# Fitting a nanobody to an EthD domain

The site on this EthD domain-containing protein from Mycolicibacterium poses a mixed chemical problem. Glutamates line a helix, arginines sit on a nearby loop and strand, and between them lies a patch of glycines and nonpolar side chains. A binder has to cover that patch while accommodating both kinds of charge.

Target: MFIRKRPELSREAFIEYYETRHIQLIGRLVGGRPKVYRRHYAIGDDALVRRLAVARGDQVVADVAAVTELTFERYDEVEAMVDRMLTAGVLQQVLDDEARFIAPGGISWLMAAPD

Starting nanobody: EVQLQASGGGLVQAGGSLRLSCAASGRTDSIEVMAWFRQAPGKEREFVTAIIWNVGIASYTDSVKGRFTISRDNAKNTVYLEMNSLKPEDTAVYYCATLLNLWGPDRYEPSSYDYWGQGTQVTVSS

Modelled complex:
């Protein structure tokens, strides 16, 4: 997941809400503990990354506040998580909580194959 | 498996200070929370403080706010508990614990924690 924060939130307020409020709520609503659940918070204006990208003619991703990885051992565990997320009432509670700290449409999803 | 080694307990006069350490070893890359709990004689184990490892956000039970400070050393996989202005009511066995995932668990509940250290005794005399 590639997550854009609400622009009015500081980086610190975004991180605090995610780590202390959102994760616990999602885990209670959706269930099924992932094998890996990692949040990587963007540093922003990293001079080393900017220097590398400029030298290569590449771009730096500027509007992503967090990259979150979820890893499951089996695909059917991913299906179960998605089915639970899409349950009526569960999805609405998840979206309502995301709206507190995530920009509208601010999550981009990517599926990657296991090793 | 994560192994936890707590140390730094002892006997101190009221108003004194102690520093506890909890070193984690084994598969420490999965640790999400490190916490301290305490258990006084005849009482249930109670939450004292926790730190969310990746981001350094700490929480405290009300009775220790302003007196206790949790901190971490990422390089050593160690948390510290600085205990100041100690009171006889702080007398307990202090346990460190780890929580490997924030996905649902209540970090204030002992039953949520995955691994526990052996306790270290803190005794505060009046």
């Amino acid at each position: 997941m590639f997550i854009r924060k609400r622009p009015e939130l500081s980086r610190e307020a975004f991180i605090e809400y995610y780590e202390t409020r959102h994760i616990q709520l999602i885990g209670r609503l959706v269930g099924g503990r992932p094998k890996v659940y990692r949040r990587h918070y963007a540093i922003g204006d990293d001079a080393l990354v900017r220097r590398l990208a400029v030298a290569r003619g590449d771009q730096v991703v500027a509007d992503v506040a967090a990259v979150t990885e979820l890893t499951f051992e089996r695909y059917d565990e991913v299906e179960a998580m998605v089915d639970r997320m899409l349950t009526a009432g569960v999805l609405q509670q998840v979206l309502d909580d995301e709206a507190r700290f995530i920009a509208p449409g601010g999550i981009s999803w990517l599926m990657a194959a296991p090793d | 498996e994560v192994q936890l080694q707590a140390s730094g307990g002892g006997l101190v006069q009221a108003g004194g200070s102690l520093r506890l350490s909890c070193a984690a070893s084994g598969r420490t890359d999965s640790i999400e929370v490190m916490a301290w709990f305490r258990q006084a004689p005849g009482k249930e184990r109670e939450f004292v403080t926790a730190i969310i490892w990746n981001v350094g956000i700490a929480s405290y039970t009300d009775s220790v706010k302003g007196r206790f400070t949790i901190s971490r050393d990422n390089a050593k996989n160690t948390v510290y508990l600085e205990m100041n202005s100690l009171k006889p009511e702080d007398t307990a066995v202090y346990y460190c614990a780890t929580l490997l995932n924030l996905w649902g668990p209540d970090r204030y509940e002992p039953s949520s924690y995955d691994y526990w250290g052996q306790g270290t005794q803190v005794t505060v005399s009046s």

Numbering is sequential along each chain, with no antibody scheme. All structures and binding effects here are computed, and none is measured. Each trial makes replacements in the template, meaning the best design so far.

## The strand and the neighbouring helix

Trial 1 combines D29Y, E32M, N54G and L100R. In the template, D29 hydrogen-bonds through its backbone to the target's R38, E32 forms a salt bridge with R39, N54 bonds to the R39 backbone, and L100 grazes R33. The variant is predicted to associate far less readily, with no dependable pose. Removing two acids and adding an arginine probably suits this basic surface poorly.

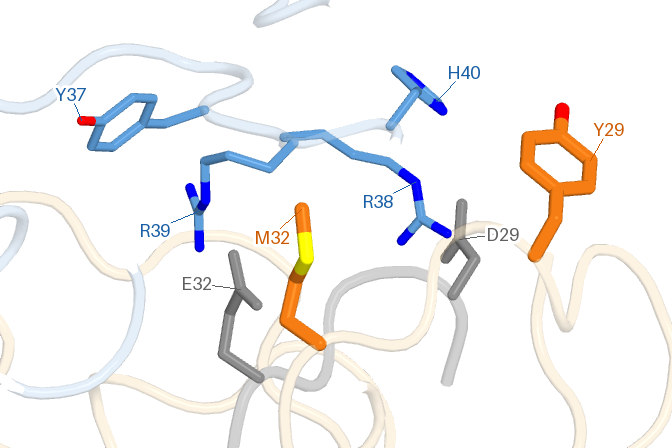
E32M and D29Y near the target's R38 and R39, with old side chains gray, new ones orange and target residues blue. In every panel, a dashed line is a polar contact in that particular model; some don't hold up in repeat predictions, and the text doesn't count them.

Trial 2 makes N54R, I57T, N101G and G104D. N54 holds the target's R39 backbone, I57 rests on E16, N101 meets R33 and bonds to the P34 backbone, and G104 skims the helix from I23 to R28. The set is computed to be strongly affinity-reducing. No clear pose emerges, though losing both asparagine hydrogen bonds may contribute.

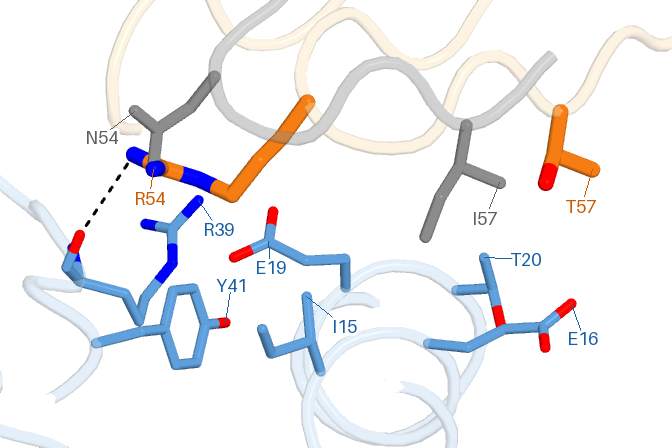
N54R and I57T with the target's E16, E19 and R39.

Trial 3 brings D29E, V55K and G104S. D29 adjoins the target's R38, V55 lies against I15, E19 and Y41, and G104 brushes the helix. The predicted outcome is a steep decline, with the binder's placement uncertain. Lysine may fit badly in valine's partly nonpolar seat.

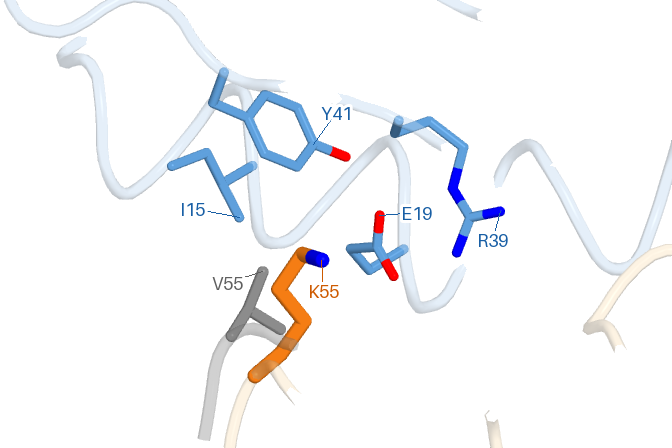
V55K among the target's I15, E19 and Y41.

## The tip of CDR3

Trial 4 tries D29Q, V55R, N101Y and W103Y. The first three sit by the target's R38, I15 and R33, respectively. W103 covers I26, G27, V30, P34, Y37 and L70 and hydrogen-bonds to the G31 backbone. The modelled binder holds the target much less firmly and finds no settled position. Position 55 has again become cationic, but that is only one of four suspects.

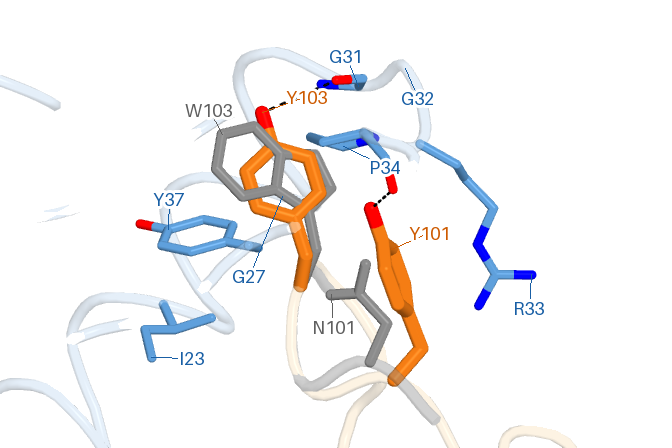
W103Y and N101Y by the target's G27, G31, R33 and P34.

Trial 5 combines E32D, N101L, L102M and W103Y. E32 pairs with the target's R39, N101 meets R33 and P34, L102 leans on I23, and W103 fills the nonpolar patch. Predicted engagement improves, and this variant becomes the template.

D32 keeps the salt bridge, L101 lies against R33 and P34 without the former hydrogen bond, and M102 reaches E19 as well as I23. Y103 gives up V30 and L70 but keeps the other patch contacts and the G31 bond. Better nonpolar packing around the ring is a plausible explanation, though no replacement is isolated. W103Y also appears in trial 4, so its company evidently matters.

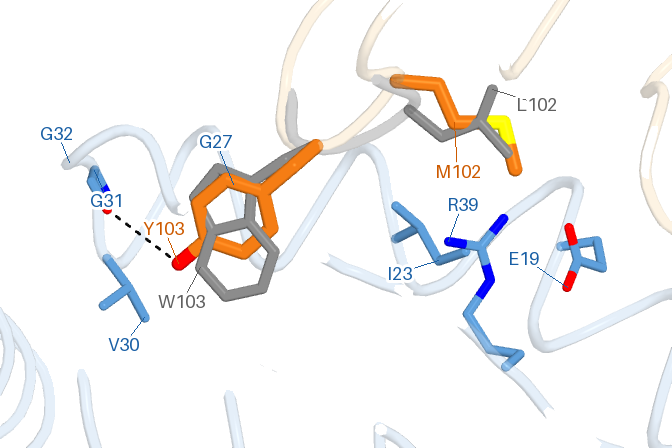
W103Y and L102M near the target's E19, I23, G27 and G31.

Trial 6 makes N54V, M102L, Y103F and D106P. N54 bonds to the target's R39 backbone, M102 spans E19 and I23, Y103 bonds to G31, and D106 just reaches Q24. Predicted affinity falls sharply, leaving no reliable pose. Valine and phenylalanine both lack the polar groups that probably secure those backbone contacts.

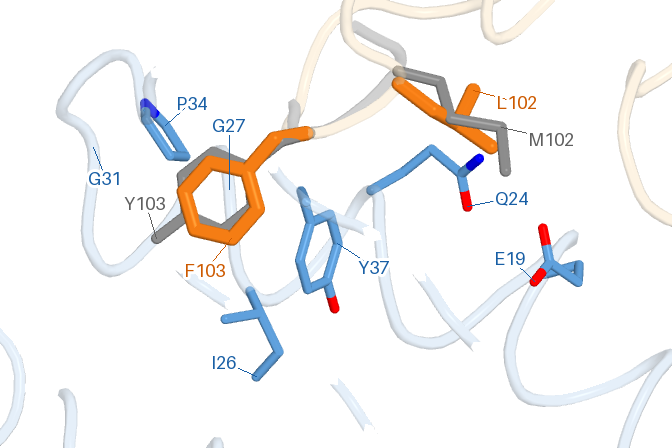
Y103F and M102L with the target's E19, G27, G31 and Y37.

Trial 7 introduces L100F, L101P, Y103W and G104L. L100 and L101 adjoin the target's R33, Y103 occupies the patch, and G104 skims the helix. Modelled association is far less ready, and the pose is unresolved. Tryptophan fits in the starting design, so suspicion falls more on its altered neighbours.

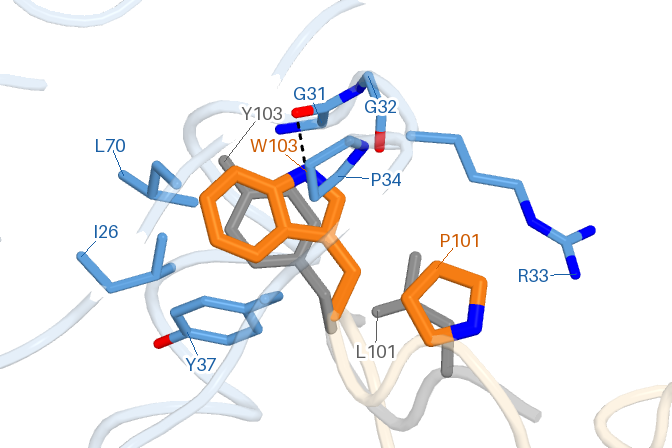
Y103W and L101P by the target's R33, P34 and Y37.

Trial 8 combines M102Y, Y103P, G104F and D106E, replacing contacts with the target's E19 and I23, the patch, and the helix around Q24. These prove heavily affinity-reducing in the prediction, with no trustworthy pose. Proline removes the aromatic ring and probably distorts the loop.

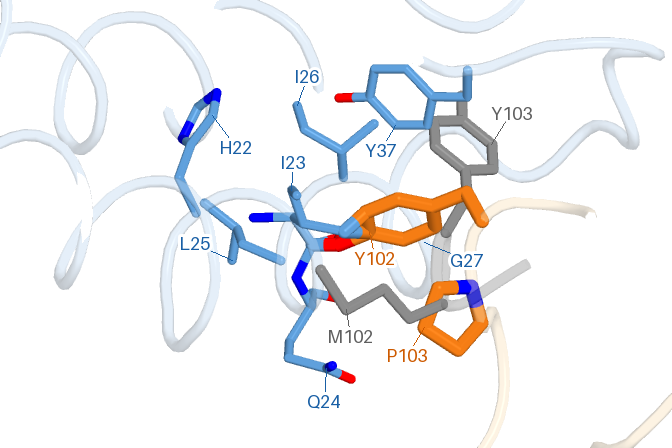
M102Y and Y103P near the target's I23, I26, G27 and Y37.

Trial 9 makes G104F, P105G and D114Q. All three touch the target only lightly, G104 and P105 around Q24 and D114 at R33. Computed binding declines greatly, without a definite pose. Light contacts can still belong to important residues, since glycine and proline may set the shape of this turn.

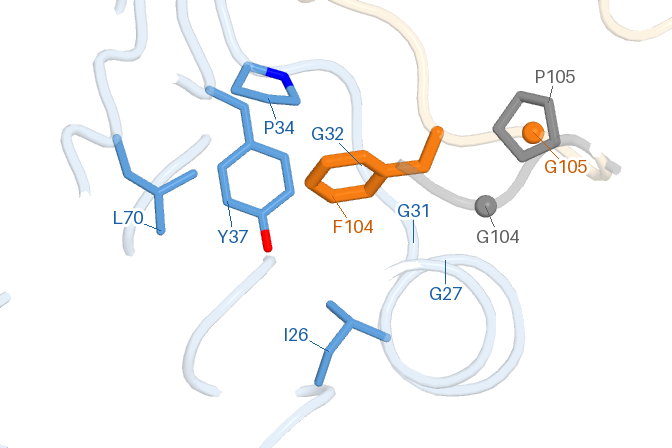
G104F and P105G with the target's I26, G27, G31 and P34.

## The nonpolar patch and its borders

Trial 10 brings I52N, I57R, Y103F and G104F. The isoleucines rest on the target's E19 and E16, while Y103 and G104 meet the patch and helix. The predicted hold is much weaker and the placement unclear. Whatever arginine might gain near E16 does not offset the other changes.

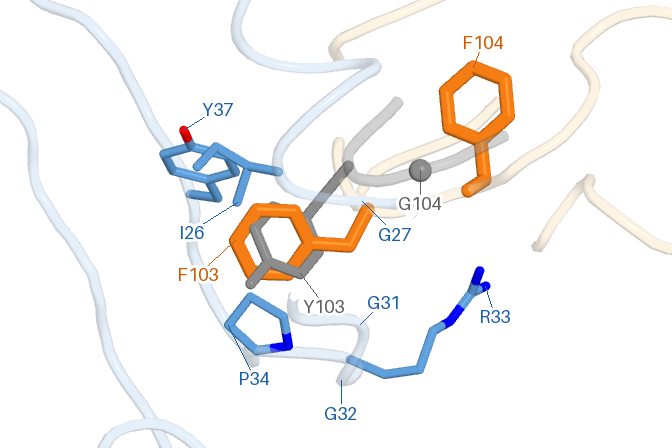
Y103F and G104F by the target's G27, G31, P34 and Y37.

Trial 11 tries L100E, Y103K and G104A. L100 grazes the target's R33, Y103 covers P34 and Y37, and G104 passes G27. Modelled engagement suffers a large loss, with no convincing pose. Lysine would put a charge on a nonpolar surface, close to the target's own R33.

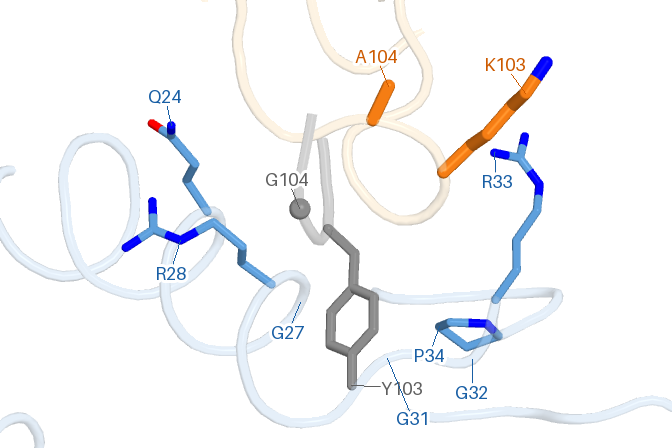
Y103K and G104A, laid onto the template's pose, near the target's G27, G31 and R33.

Trial 12 combines I52H, Y103H and D106Y, at residues touching the target's E19, the patch and, faintly, Q24. Expected affinity goes far down, and no pose is well supported. Histidine may be too short and polar to stand in for tyrosine.

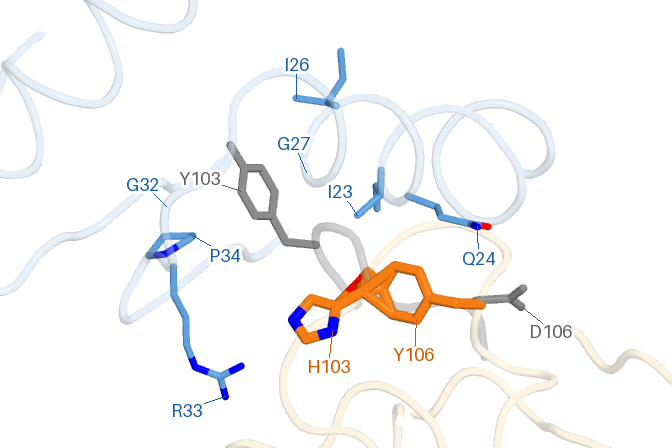
Y103H and D106Y, laid onto the template's pose, with the target's Q24, I26 and P34.

Trial 13 makes L100F, M102F and Y103F. L100 borders the target's R33, M102 spans E19 and I23, and Y103 bonds to G31. The variant is predicted to associate much less readily. F100 makes no lasting contact, F102 moves to Q24, and F103 covers the patch but lacks the G31 bond. This suggests that a ring alone is insufficient, though the shift at 102 could also be responsible.

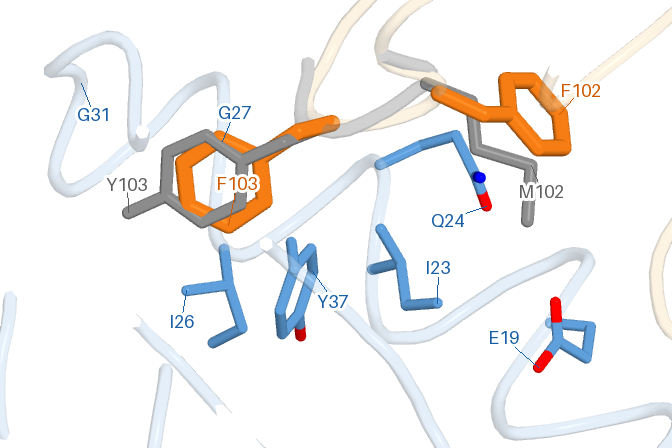
Y103F and M102F near the target's I23, Q24, G27 and G31.

Trial 14 introduces D29E, I52L, L101F and G104L. D29 brushes the target's R38, I52 rests on E19, L101 lies against R33 and P34, and G104 skirts the helix. The computed effect is severely affinity-reducing, with the pose undetermined. Y103 is untouched, so bulk on either side of it may be the trouble.

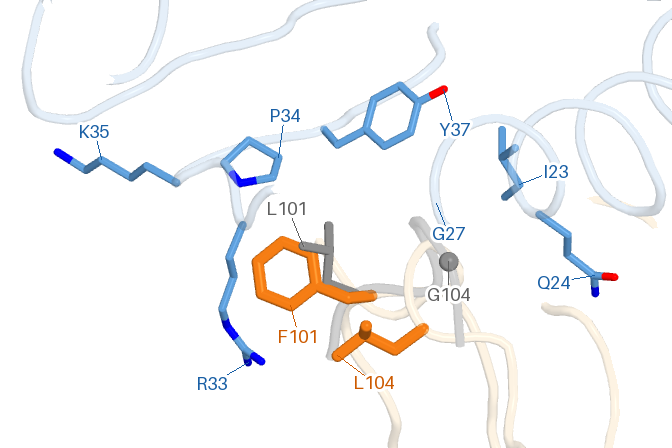
L101F and G104L with the target's G27, R33 and P34.

Trial 15 combines L101H, Y103G and G104F, across the stretch that covers the target's R33, P34 and G27. Predicted binding declines steeply and no credible pose remains. A ring one position along apparently cannot replace the one at 103.

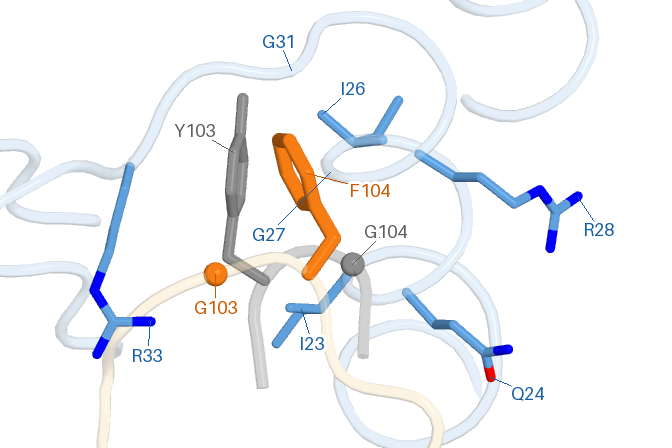
Y103G and G104F, laid onto the template's pose, by the target's I26, G27 and G31.

## CDR2 and the acidic helix face

Trial 16 makes N54L, G104A and R107V. N54 bonds to the target's R39 backbone, while G104 and R107 lightly touch the helix, the latter at T20. The modelled binder holds far less firmly.

L54 settles on the target's I15, E19 and Y41, A104 presses on G27 and R28, and V107 has no stable contact. The binder's I52 and M102 leave E19, V55 leaves Y41, and D32 approaches the like-charged E19. D29 gains a salt bridge to R38 and L101 reaches Y37, but these apparently fail to compensate for the disturbed packing.

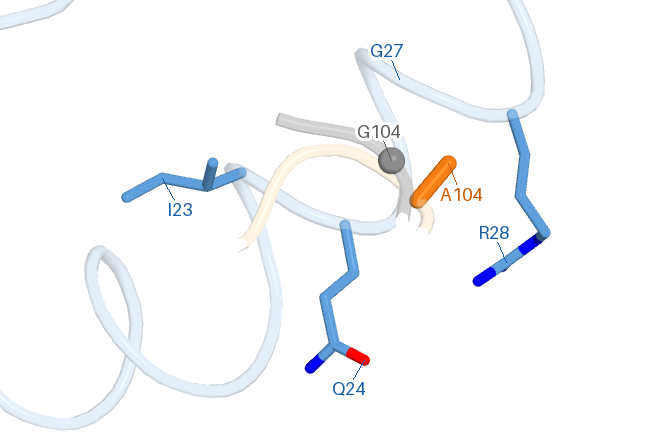
G104A beside the target's I23, Q24, G27 and R28.

Trial 17 tries N54Y, V55G and Y103R, replacing contacts with the target's R39 backbone, I15 and the patch. Predicted engagement is greatly reduced, with no secure pose. Arginine at 103 probably shares lysine's difficulty, and glycine strips away the side-chain packing at 55.

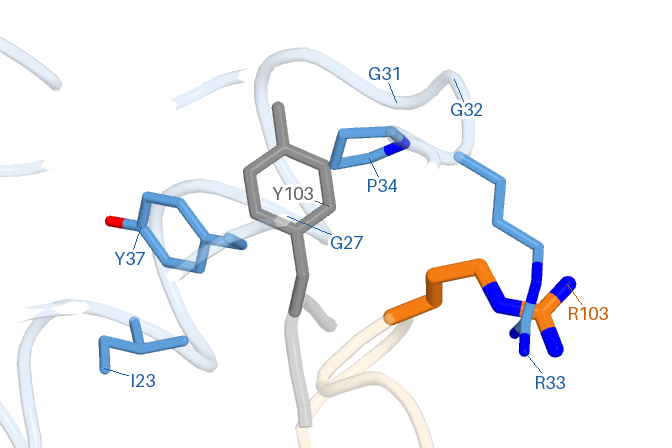
Y103R, laid onto the template's pose, near the target's G27, R33 and P34.

Trial 18 combines I52F, V55I and I57T. I52 rests on the target's E19, V55 on I15, E19 and Y41, and I57 on E16. Predicted affinity goes up, and these replacements are carried forward.

F52 covers the target's E19 and T20, I55 lies on I15 and E16, and T57 hydrogen-bonds to E16 while touching T20. The binder's N54 trades its R39 backbone bond for one to E19, M102 leaves E19 and I23, and D32 comes close to the like-charged E19. The likely gain is that CDR2 now both covers the glutamates and gives them hydrogen-bond partners, though the credit cannot be divided.

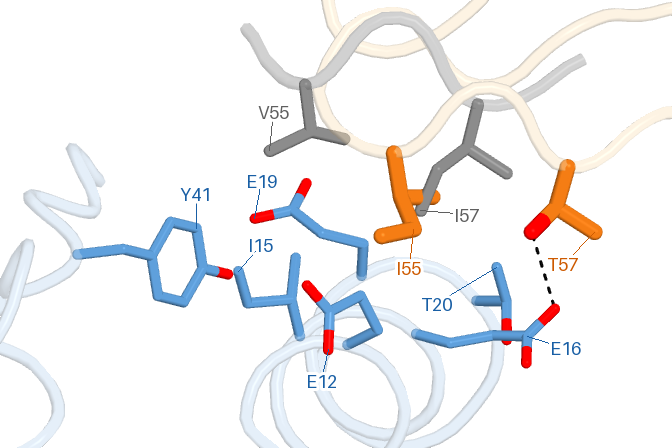
V55I and I57T with the target's I15, E16, E19 and T20.

## The interface as a whole

The best design comes from trial 18 and carries E32D, I52F, V55I, I57T, N101L, L102M and W103Y. It is predicted to bind far better than the start, with a moderately confident interface.

Final nanobody: EVQLQASGGGLVQAGGSLRLSCAASGRTDSIDVMAWFRQAPGKEREFVTAIFWNIGTASYTDSVKGRFTISRDNAKNTVYLEMNSLKPEDTAVYYCATLLLMYGPDRYEPSSYDYWGQGTQVTVSS

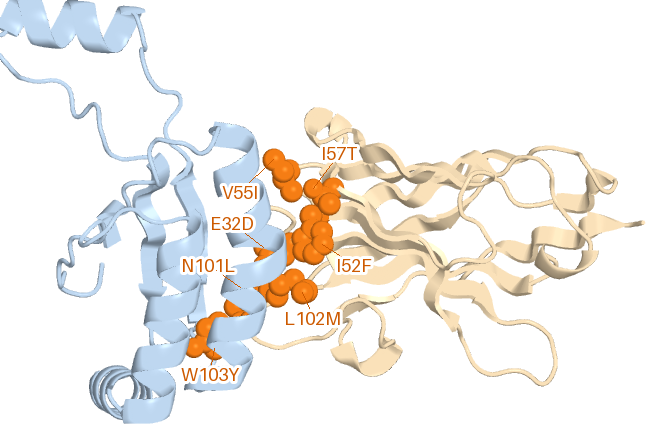
The final complex, with the target pale blue, the binder pale orange and side chains that differ from the start as orange spheres.

Since every trial changes several residues, single-position preferences remain inferences. The predictions favor an aromatic hydrogen-bond donor at binder position 103, covering the target's I26, G27, P34 and Y37 and reaching the G31 backbone. Beside it they favor leucine at 101 and methionine at 102. G104 and P105 complete a turn that, with M102, makes backbone hydrogen bonds to the target's Q24 and R28.

On the flanks, the predictions favor acids at 29 and 32 for the target's R38 and R39. Along the acidic helix they favor nonpolar side chains at 52 and 55, with neutral donors at 54 and 57. They argue against charge at 55 or 103, losing the ring or donor at 103, replacing N54, and adding any side chain at 104.